Antibody Fv variants against the Arf-GAP domain of UBA domain-containing protein 3

The target is the Arf-GAP domain of UBA domain-containing protein 3 from Schizosaccharomyces pombe.

Target sequence: ETAIRELVQSVSGNNLCADCSTRGVQWASWNLGIFLCLRCATIHRKLGTHVSKVKSISLDEWSNDQIEKMKHWGNINANRYWNPNPLSHPLPTNALSDEHVMEKYIRDKYERKLFLDENHSTN

Starting Fv, with heavy (HC) and light (LC) chains each numbered sequentially: VH: QVQLVQSGAEVKKPGASVKVSCKASGYIGNYDFFNWVRQAPGQGLEWMGDINFIYGAPQYDKKFQGRVTMTRDTSISTAYMELSRLRSDDTAVYYCAREILSLNIEEEKEVWGQGTTVTVSS VL: DIQMTQSPSFLSASVGDRVTITCRASQGISKNLAWYQQKPEKAPKRLIYAASYLESGVPSRFSGSGSGTEFTLTISSLQPEDFATYYCQQDSVNPITFGQGTKLEIK

This is the structural model for those sequences.
């Protein structure tokens, strides 16, 4: 818990939701290595654990393997992988007010993998 | 250096609108944010909203909802803030502030523009 | 909205003094607090983020501490260039809010 909380506060981009950029991240997807707000974390849970494994930063126990996965990725690095060309796949302007729009965006990003670069060689 | 250069001072009448520009030098990262903050004469700092530069999704303080529009033009590295239906108590210095997000912690920083004085007088 | 209250509003001190400015949040903000310095006719400058992390290029005489609702900024040995107005700022939830400011003047 302490180690994960330190990552949110000390590493650039981790204090803003990986998907909607909203402040107040208290959740994470530890297999994707991203920090999330409550709303996006709720959507990630709908994707199923084969896509996204959601944990609370403060309420859940964290294994060393999970902590190392979060250290490896973080929000900026993960987004360079999952949405390397964000001008081509911007967050719709109504996603912050319409949960169905946000859910479609998140599914397109991680479940359908529609934003990946054809030559995903940047990592 | 990274610099933010804002448009020049403006004098407006009540009911008018003002659009302040904020041009960034150099590269703008995919996840950088531009904040807009104003400061009335002799007063403290007041956050108005922000916009993610690449995604273009603004978020506003509810006090300004309906009167403020934040946009950007990625081709010229410029963020904009437009405030409509101006009142005399909108007289302030308007700042843009860019949060530069980088995996290299030594490169992470916040950069402020020089400020744009907007005077609203009858 | 989260209200940020600074204390004191006004502080008079001499070069070399140790000064402390406090900031209280109306509700818990964890460590989502920054400290800013502003000189007359200039834009604010962030000194500290995440309650205790020093911004690049900021002298080590500046330090921050706290979590939850109470935070402090400390200047260990005041220098002539430190006379300014200091603001705390929370970024835990929107809207971002600032304290009312603390004006630090030379005695």
């Amino acid at each position: 818990e302490t180690a994960i909380r330190e990552l949110v506060q000390s590493v650039s981009g981790n204090n803003l939701c990986a998907d909607c950029s909203t402040r107040g991240v208290q959740w994470a997807s530890w297999n994707l290595g991203i920090f999330l707000c409550l709303r996006c974390a709720t959507i990630h849970r709908k994707l199923g654990t084969h896509v996204s494994k959601v944990k609370s930063i403060s309420l859940d126990e964290w294994s060393n393997d999970q902590i190392e996965k979060m250290k490896h990725w973080g929000n900026i690095n993960a987004n360079r992988y999952w949405n390397p060309n964000p001008l081509s796949h911007p967050l719709p302007t109504n996603a912050l007010s319409d949960e169905h729009v946000m859910e479609k965006y998140i599914r397109d990003k991680y479940e359908r993998k529609l934003f990946l670069d054809e030559n995903h060689s940047t990592n | 250096q990274v610099q933010l250069v804002q448009s020049g001072a403006e004098v407006k009448k009540p009911g008018a609108s003002v659009k302040v520009s904020c041009k960034a030098s150099g590269y703008i990262g995919n996840y950088d944010f531009f904040n807009w903050v104003r400061q009335a004469p002799g007063q403290g700092l007041e956050w108005m909203g922000d916009i993610n530069f690449i995604y273009g999704a603004p978020q506003y303080d509810k006090k300004f909802q309906g009167r403020v529009t934040m946009t950007r033009d990625t081709s010229i590295s410029t963020a904009y803030m437009e405030l409509s239906r101006l009142r005399s108590d909108d007289t302030a210095v308007y700042y843009c502030a860019r949060e530069i997000l980088s995996l290299n912690i030594e490169e992470e920083k916040e950069v402020w523009g020089q400020g744009t004085t907007v005077t609203v007088s009858s | 909205d989260i209200q940020m209250t600074q204390s004191p509003s006004f502080l008079s001190a001499s070069v070399g003094d140790r000064v402390t400015i406090t900031c209280r949040a109306s509700q818990g903000i964890s460590k989502n607090l920054a400290w800013y310095q502003q000189k007359p006719e200039k834009a604010p400058k962030r000194l500290i983020y995440a309650a205790s992390y020093l911004e690049s290029g900021v002298p080590s005489r500046f330090s921050g501490s706290g979590s939850g609702t109470e935070f402090t900024l400390t200047i260990s040995s005041l220098q002539p260039e430190d006379f300014a107005t200091y603001y705390c700022q929370q970024d835990s939830v929107n809207p971002i809010t600032f304290g009312q400011g603390t004006k630090l003047e030379i005695k």

All structures and binding changes here are computational predictions, not measurements.

Step 1. What does HC N30I do to the starting design? Prediction: The modelled interface deteriorates sharply. HC N30 rests against target P86, and with isoleucine there the Fv has no reliable placement. A branched, nonpolar side chain may suit this spot poorly. The start remains the working design.

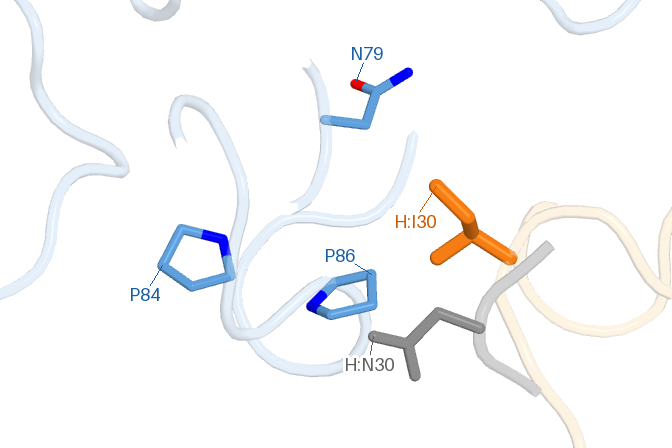
HC N30I with target N79, P84 and P86, showing the old side chain in gray, the new one in orange and target residues in blue. Only one of the repeated predictions is pictured each time, with dashes for its possible hydrogen bonds; the text follows the consensus of the predictions, so the two can differ.

Step 2. How does HC P58I fare? Prediction: Predicted binding is much stronger, and this becomes the working design. Either side chain only grazes target L96, but HC N30 and HC Y55 gain hydrogen bonds to the backbones of target P84 and D19, respectively, while HC Q59 leaves target L96. The benefit seems indirect, perhaps from the CDR-H2 loop settling differently without proline.

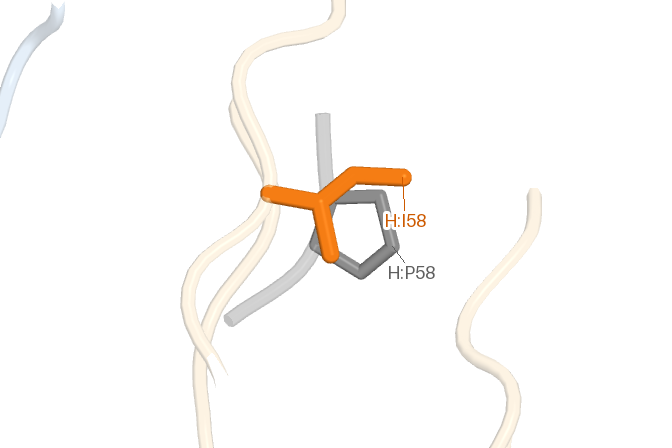
HC P58I, with no target residue near enough to be drawn.

Step 3. What follows from HC D50W/S102T with LC I96W? Prediction: The variant underperforms badly in silico and is dropped. HC D50 gives up its salt bridge to target R23 for a tryptophan lying against target L16 and R23, and LC W96 only brushes the arginine that isoleucine pressed against. HC T102 keeps the backbone hydrogen bond to target S12. Losing the charge pair is a plausible cause, though no replacement is isolated.

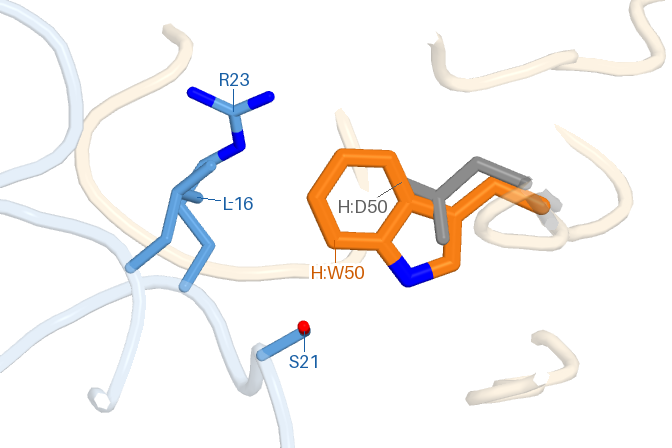
HC D50W with target L16, S21 and R23.

Step 4. What happens with LC N94D? Prediction: The modelled interaction gets much weaker, so asparagine stays. LC N94 hydrogen-bonds to target R23. Aspartate might seem a natural partner for arginine, yet no dependable complex emerges. One possibility is that a second negative charge is unwelcome where HC D50 already pairs with that arginine.

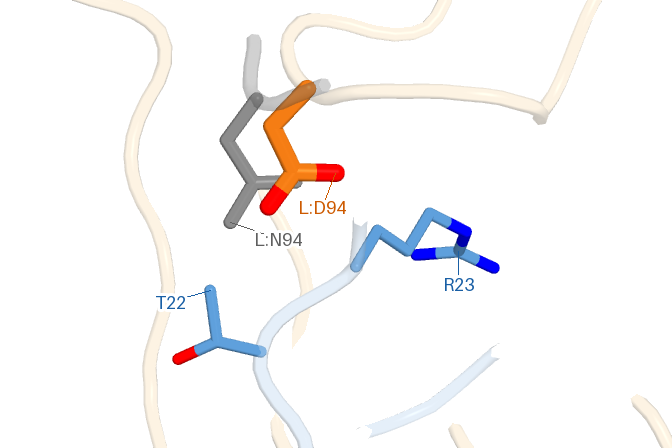
LC N94D with target T22 and R23.

Step 5. How does HC N52L/I54V/Q59T compare with the working design? Prediction: Predicted binding is far weaker, and the set is discarded. Beforehand, HC N52 hydrogen-bonds to target S21, HC I54 lies against target P86 and L87, and HC Q59 hydrogen-bonds to target T22 and the C20 backbone. Afterwards the docking is uncertain, possibly because several polar links are disturbed together.

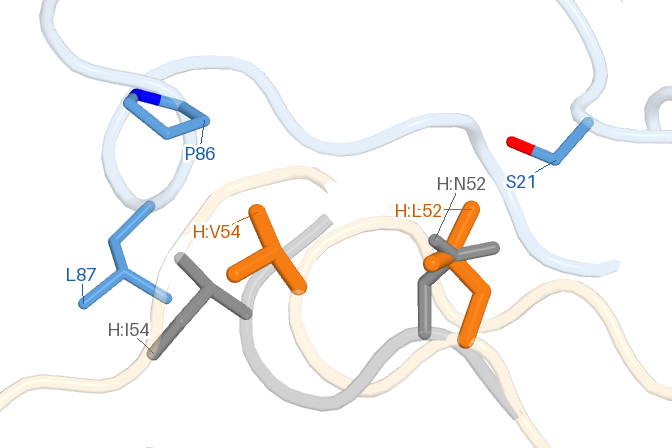
HC N52L/I54V with target S21, P86 and L87.

Step 6. What is the effect of HC Y31E/I54N/I58P? Prediction: The modelled interface deteriorates, and the working design stands. HC E31 reaches target I76 and forms a salt bridge with target R80, replacing the tyrosine's contacts with target N79, N83 and P86. HC N54 still meets target P86 and L87, while HC Y55 loses target D19. Undoing step 2 may contribute, and the new salt bridge does not rescue the combination.

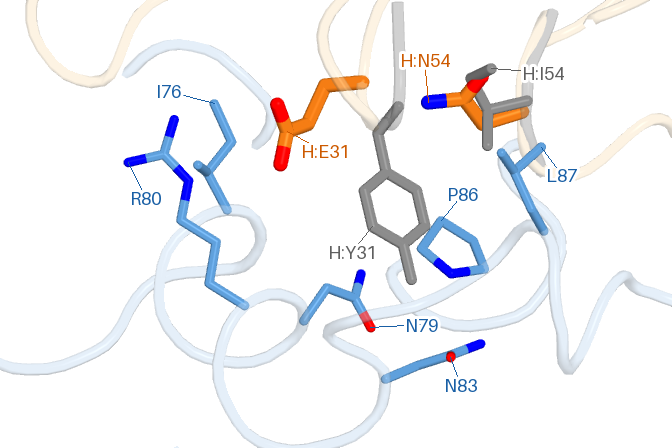
HC Y31E/I54N with target I76, N79, R80, N83, P86 and L87.

Step 7. Where does HC N30R/F33L/L103V lead? Prediction: It underperforms in silico and is set aside. HC L33 and HC V103 preserve the contacts with target L16 and I76, respectively. HC R30 loses the hydrogen bond to target P84 and takes over target N79, N83 and P86 from HC Y31, which shifts to target N75 and I76. That reshuffle may be the cost.

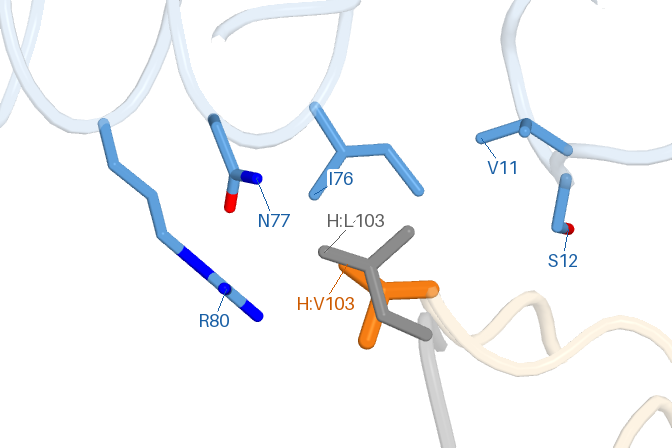
HC L103V with target V11, S12, I76, N77 and R80.

Step 8. What about HC F33Y/Q59Y with LC N94Q? Prediction: The modelled interaction gets far weaker, and none is kept. In the working design, HC F33 touches target L16, HC Q59 bonds to target C20 and T22, and LC N94 bonds to target R23. Each replacement is larger, so crowding is conceivable, but the complex is too uncertain to show it.

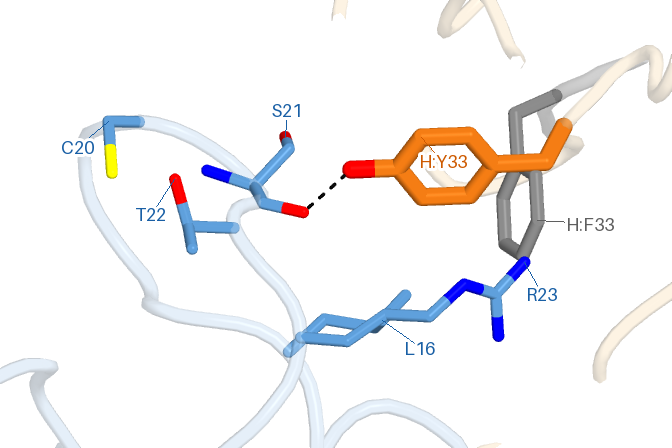
HC F33Y with target L16, C20, S21, T22 and R23.

Step 9. What comes of HC S102A? Prediction: Predicted binding is much weaker, so serine stays. HC S102 hydrogen-bonds through its backbone to target S12. Alanine could in principle do the same, yet the model cannot place this variant with confidence. The contacts do not explain the loss.

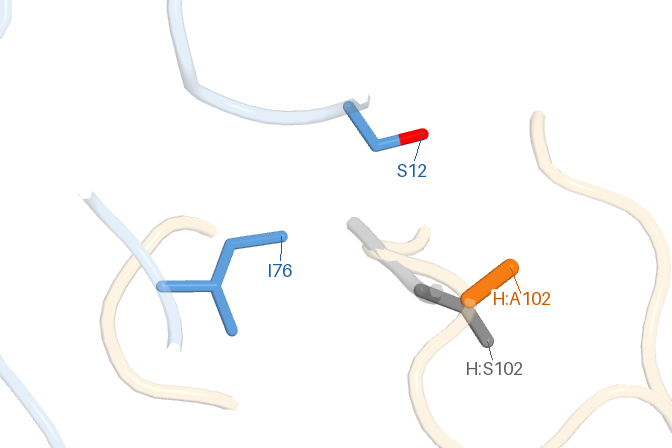
HC S102A with target S12 and I76.

Step 10. How does HC I54M/L103V with LC N32F perform? Prediction: The modelled interface improves, and all three enter the working design. LC N32 has no consistent partner, whereas phenylalanine lies against target V8, Q9 and N15. The hydrogen bond to target Q9 passes from LC S30 to the LC K31 backbone. HC V103 retains target I76, and HC M54 only skims target P86, L87 and P90. The new aromatic packing is a plausible contributor, but its share is not isolated.

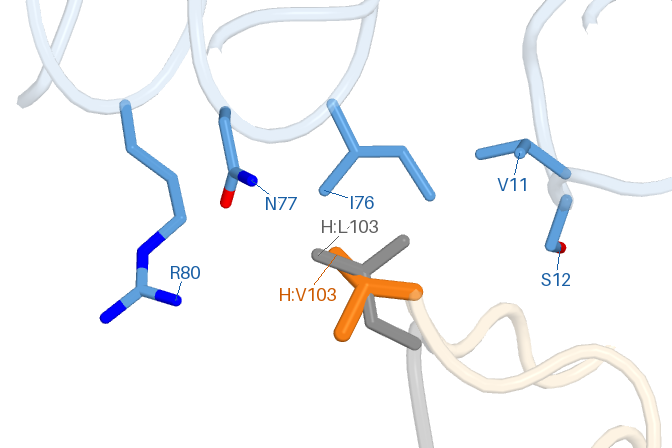
HC L103V with target V11, S12, I76, N77 and R80.

Step 11. What does HC N52L do alone? Prediction: The modelled interaction gets slightly weaker, and asparagine is retained. Both residues make only glancing contact with target S21. Elsewhere, HC Y31 loses its packing against target N79 as HC Y55 bonds to that residue's backbone. A polar side chain may be a somewhat better neighbor for the target serine.

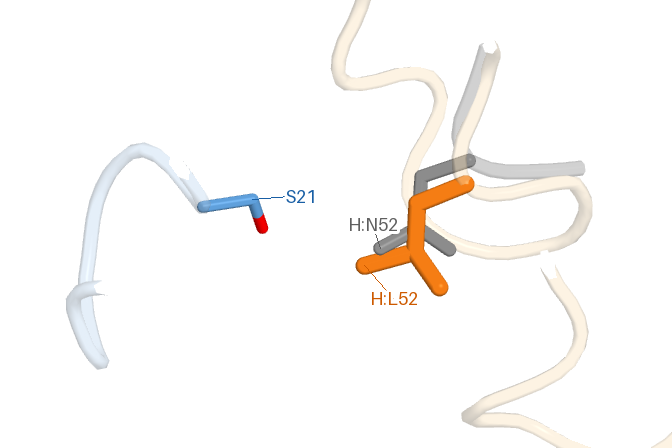
HC N52L with target S21.

Step 12. How does the design respond to LC K31N? Prediction: Predicted binding is weaker, so lysine stays. LC N31 touches target Q9 but lacks the backbone hydrogen bond that LC K31 makes to it, and LC S30 resumes bonding to that glutamine. Lysine may help indirectly by positioning the CDR-L1 backbone.

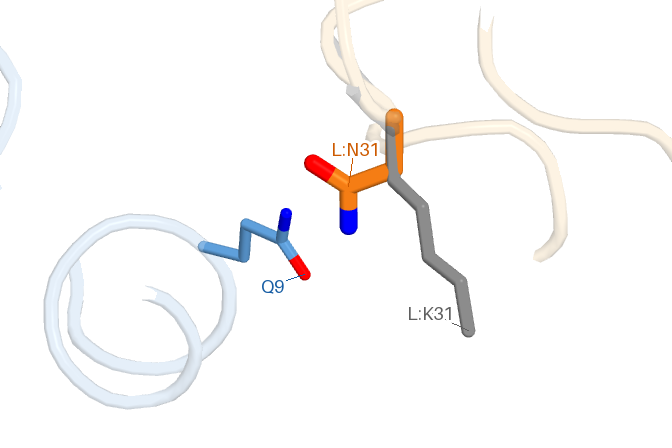
LC K31N with target Q9.

Step 13. What happens with HC S102P? Prediction: It slightly outperforms the working design in silico and takes its place. Proline keeps the backbone hydrogen bond to target S12, and HC V103 adds a backbone-to-backbone bond with the same residue. HC Y55 also bonds to the target N79 backbone, while HC Y31 loses packing there. The proline ring may hold CDR-H3 in a useful shape that alanine does not, although step 9 uses a different background.

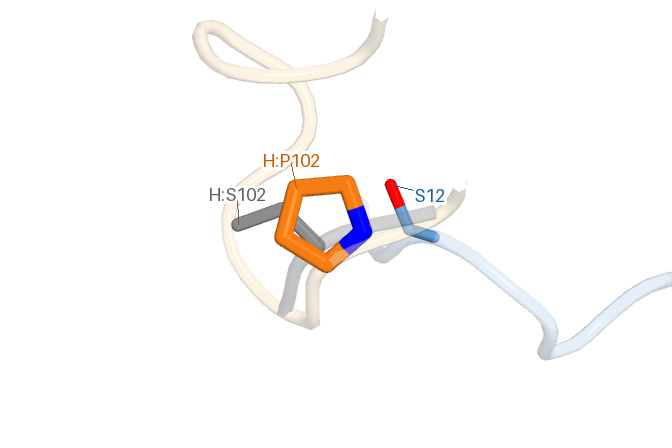
HC S102P with target S12.

Step 14. What is the effect of HC M54V? Prediction: Predicted binding is about the same, and methionine remains. Both side chains sit against target P86 and L87, suggesting that this nonpolar patch accepts different sizes. HC I58 gains contact with target T93, while a few others lapse, including that of HC N30 with target P86.

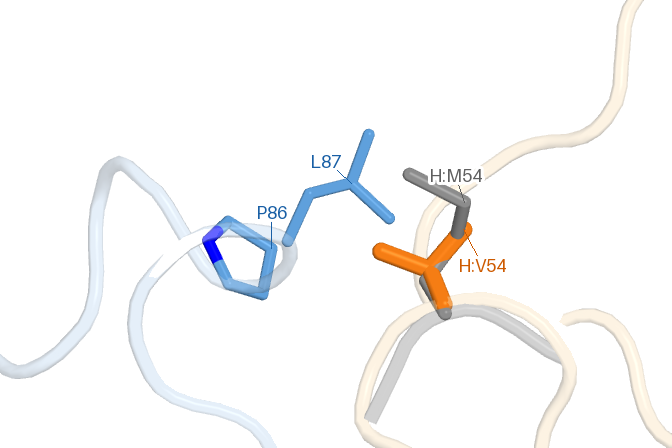
HC M54V with target P86 and L87.

Step 15. How does HC F33V fare? Prediction: The modelled interaction holds roughly steady, and valine is not adopted. HC F33 covers target L16 and S21, whereas valine scarcely reaches target L16 and R23. HC Y31 gains hydrogen bonds to the backbones of target I76 and R80, which may offset the lost packing.

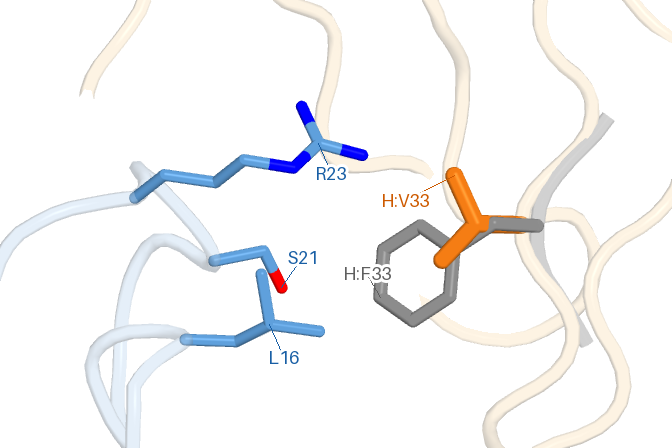
HC F33V with target L16, S21 and R23.

Step 16. What follows from HC E108Q? Prediction: The variant performs about equally in silico, so glutamate stays. Glutamine preserves the hydrogen bond to target S12, though not the accompanying packing. The negative charge appears dispensable beside this neutral partner.

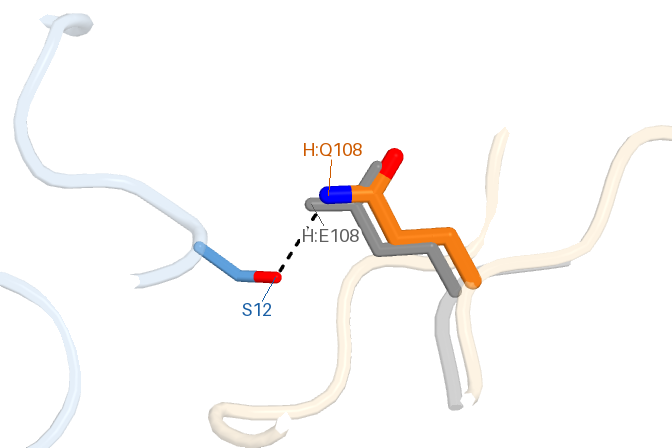
HC E108Q with target S12.

Step 17. What does HC N30P/I105P/E106P do? Prediction: The modelled interface deteriorates, and the set is dropped. HC P30 only grazes target P86, HC P105 loses the isoleucine's contact with target S10, and HC position 106 has no regular partner either way. HC Y55 also loses its bonds to the target N79 and N83 backbones. These prolines may constrain the loops unfavorably, but their effects cannot be separated.

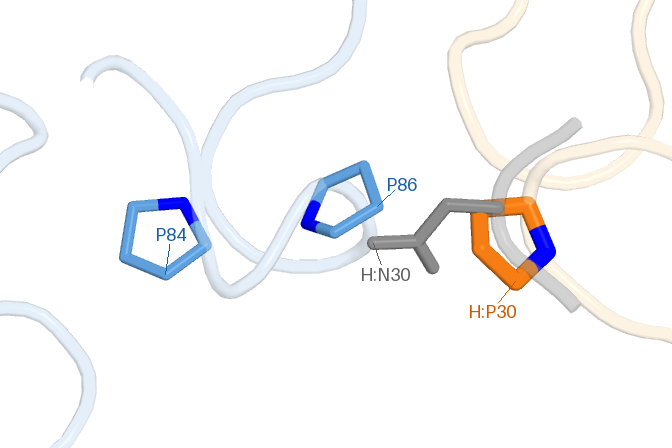
HC N30P with target P84 and P86.

Step 18. What comes of HC E108S? Prediction: Predicted binding is essentially unchanged, and the working design stands. The shorter serine no longer engages target S12, and the HC V103 bond to that residue also disappears. New contacts, HC A57 with target C20 and LC S30 with target Q9, may compensate, or the lost ones may matter little.

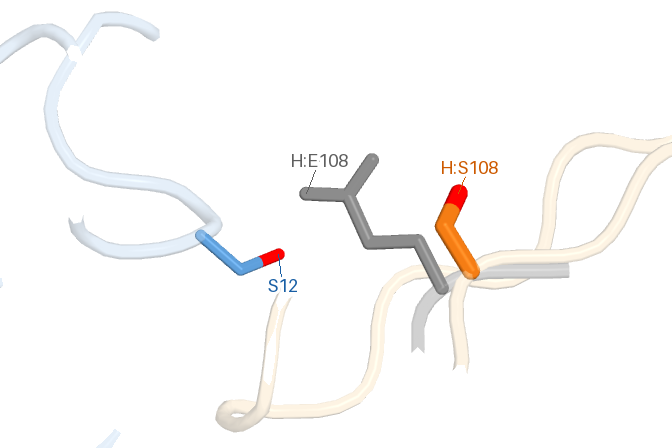
HC E108S with target S12.

Step 19. How does HC I58S compare? Prediction: The two are about level in silico, and isoleucine is kept. HC I58 lightly brushes target T93 and L96, and serine only the latter. Hydrogen bonds to target S21 and R23 appear elsewhere as others to target N79 vanish. This fits the idea that step 2 owes more to removing proline than to adding isoleucine.

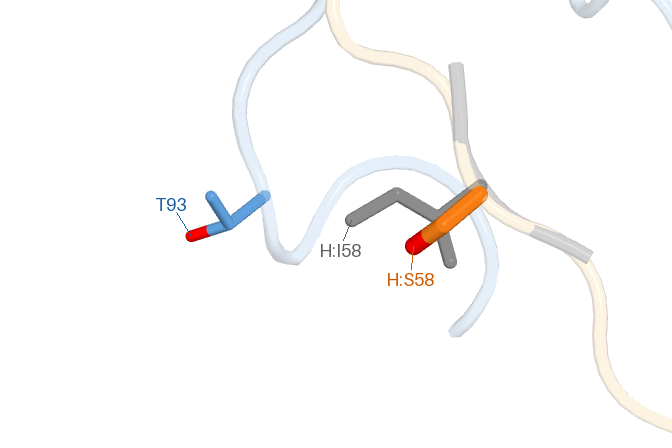
HC I58S with target T93.

The best design overall comes from step 13 and carries HC I54M/P58I/S102P/L103V with LC N32F. Its predicted binding is much stronger than that of the start, and its interface is modelled with confidence.

Final sequence: VH: QVQLVQSGAEVKKPGASVKVSCKASGYIGNYDFFNWVRQAPGQGLEWMGDINFMYGAIQYDKKFQGRVTMTRDTSISTAYMELSRLRSDDTAVYYCAREILPVNIEEEKEVWGQGTTVTVSS VL: DIQMTQSPSFLSASVGDRVTITCRASQGISKFLAWYQQKPEKAPKRLIYAASYLESGVPSRFSGSGSGTEFTLTISSLQPEDFATYYCQQDSVNPITFGQGTKLEIK

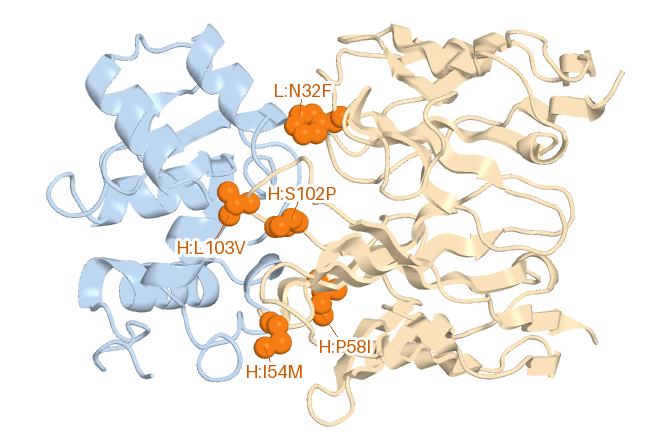
The whole final complex, with the target in pale blue, the binder in pale orange and side chains that differ from the start as orange spheres.

What does this target want from a binder? Around target R23, the predictions favor an acid at HC D50, a neutral amide at LC N94 and an aliphatic side chain at LC I96, with polar HC Q59 bonding to neighboring target T22. Along target I76 to L91, the favored design uses the tyrosines HC Y31 and HC Y55 for both packing and hydrogen bonds, small polar HC N30 beside target P86, and nonpolar residues at HC 54 and HC 103. Near target V8 to N15, it offers aromatic LC F32, tested only in combination, and backbone hydrogen bonds from LC K31, HC P102 and HC V103.

The predictions tolerate valine at HC 33 or HC 54, serine at HC 58, and glutamine or serine at HC 108. They disfavor proline at HC 58, HC N30I, HC S102A, LC N94D, LC K31N and, mildly, HC N52L. On the evidence of combined replacements only, they also argue against adding bulk around target R23 and against placing prolines at HC 30, HC 105 and HC 106 together.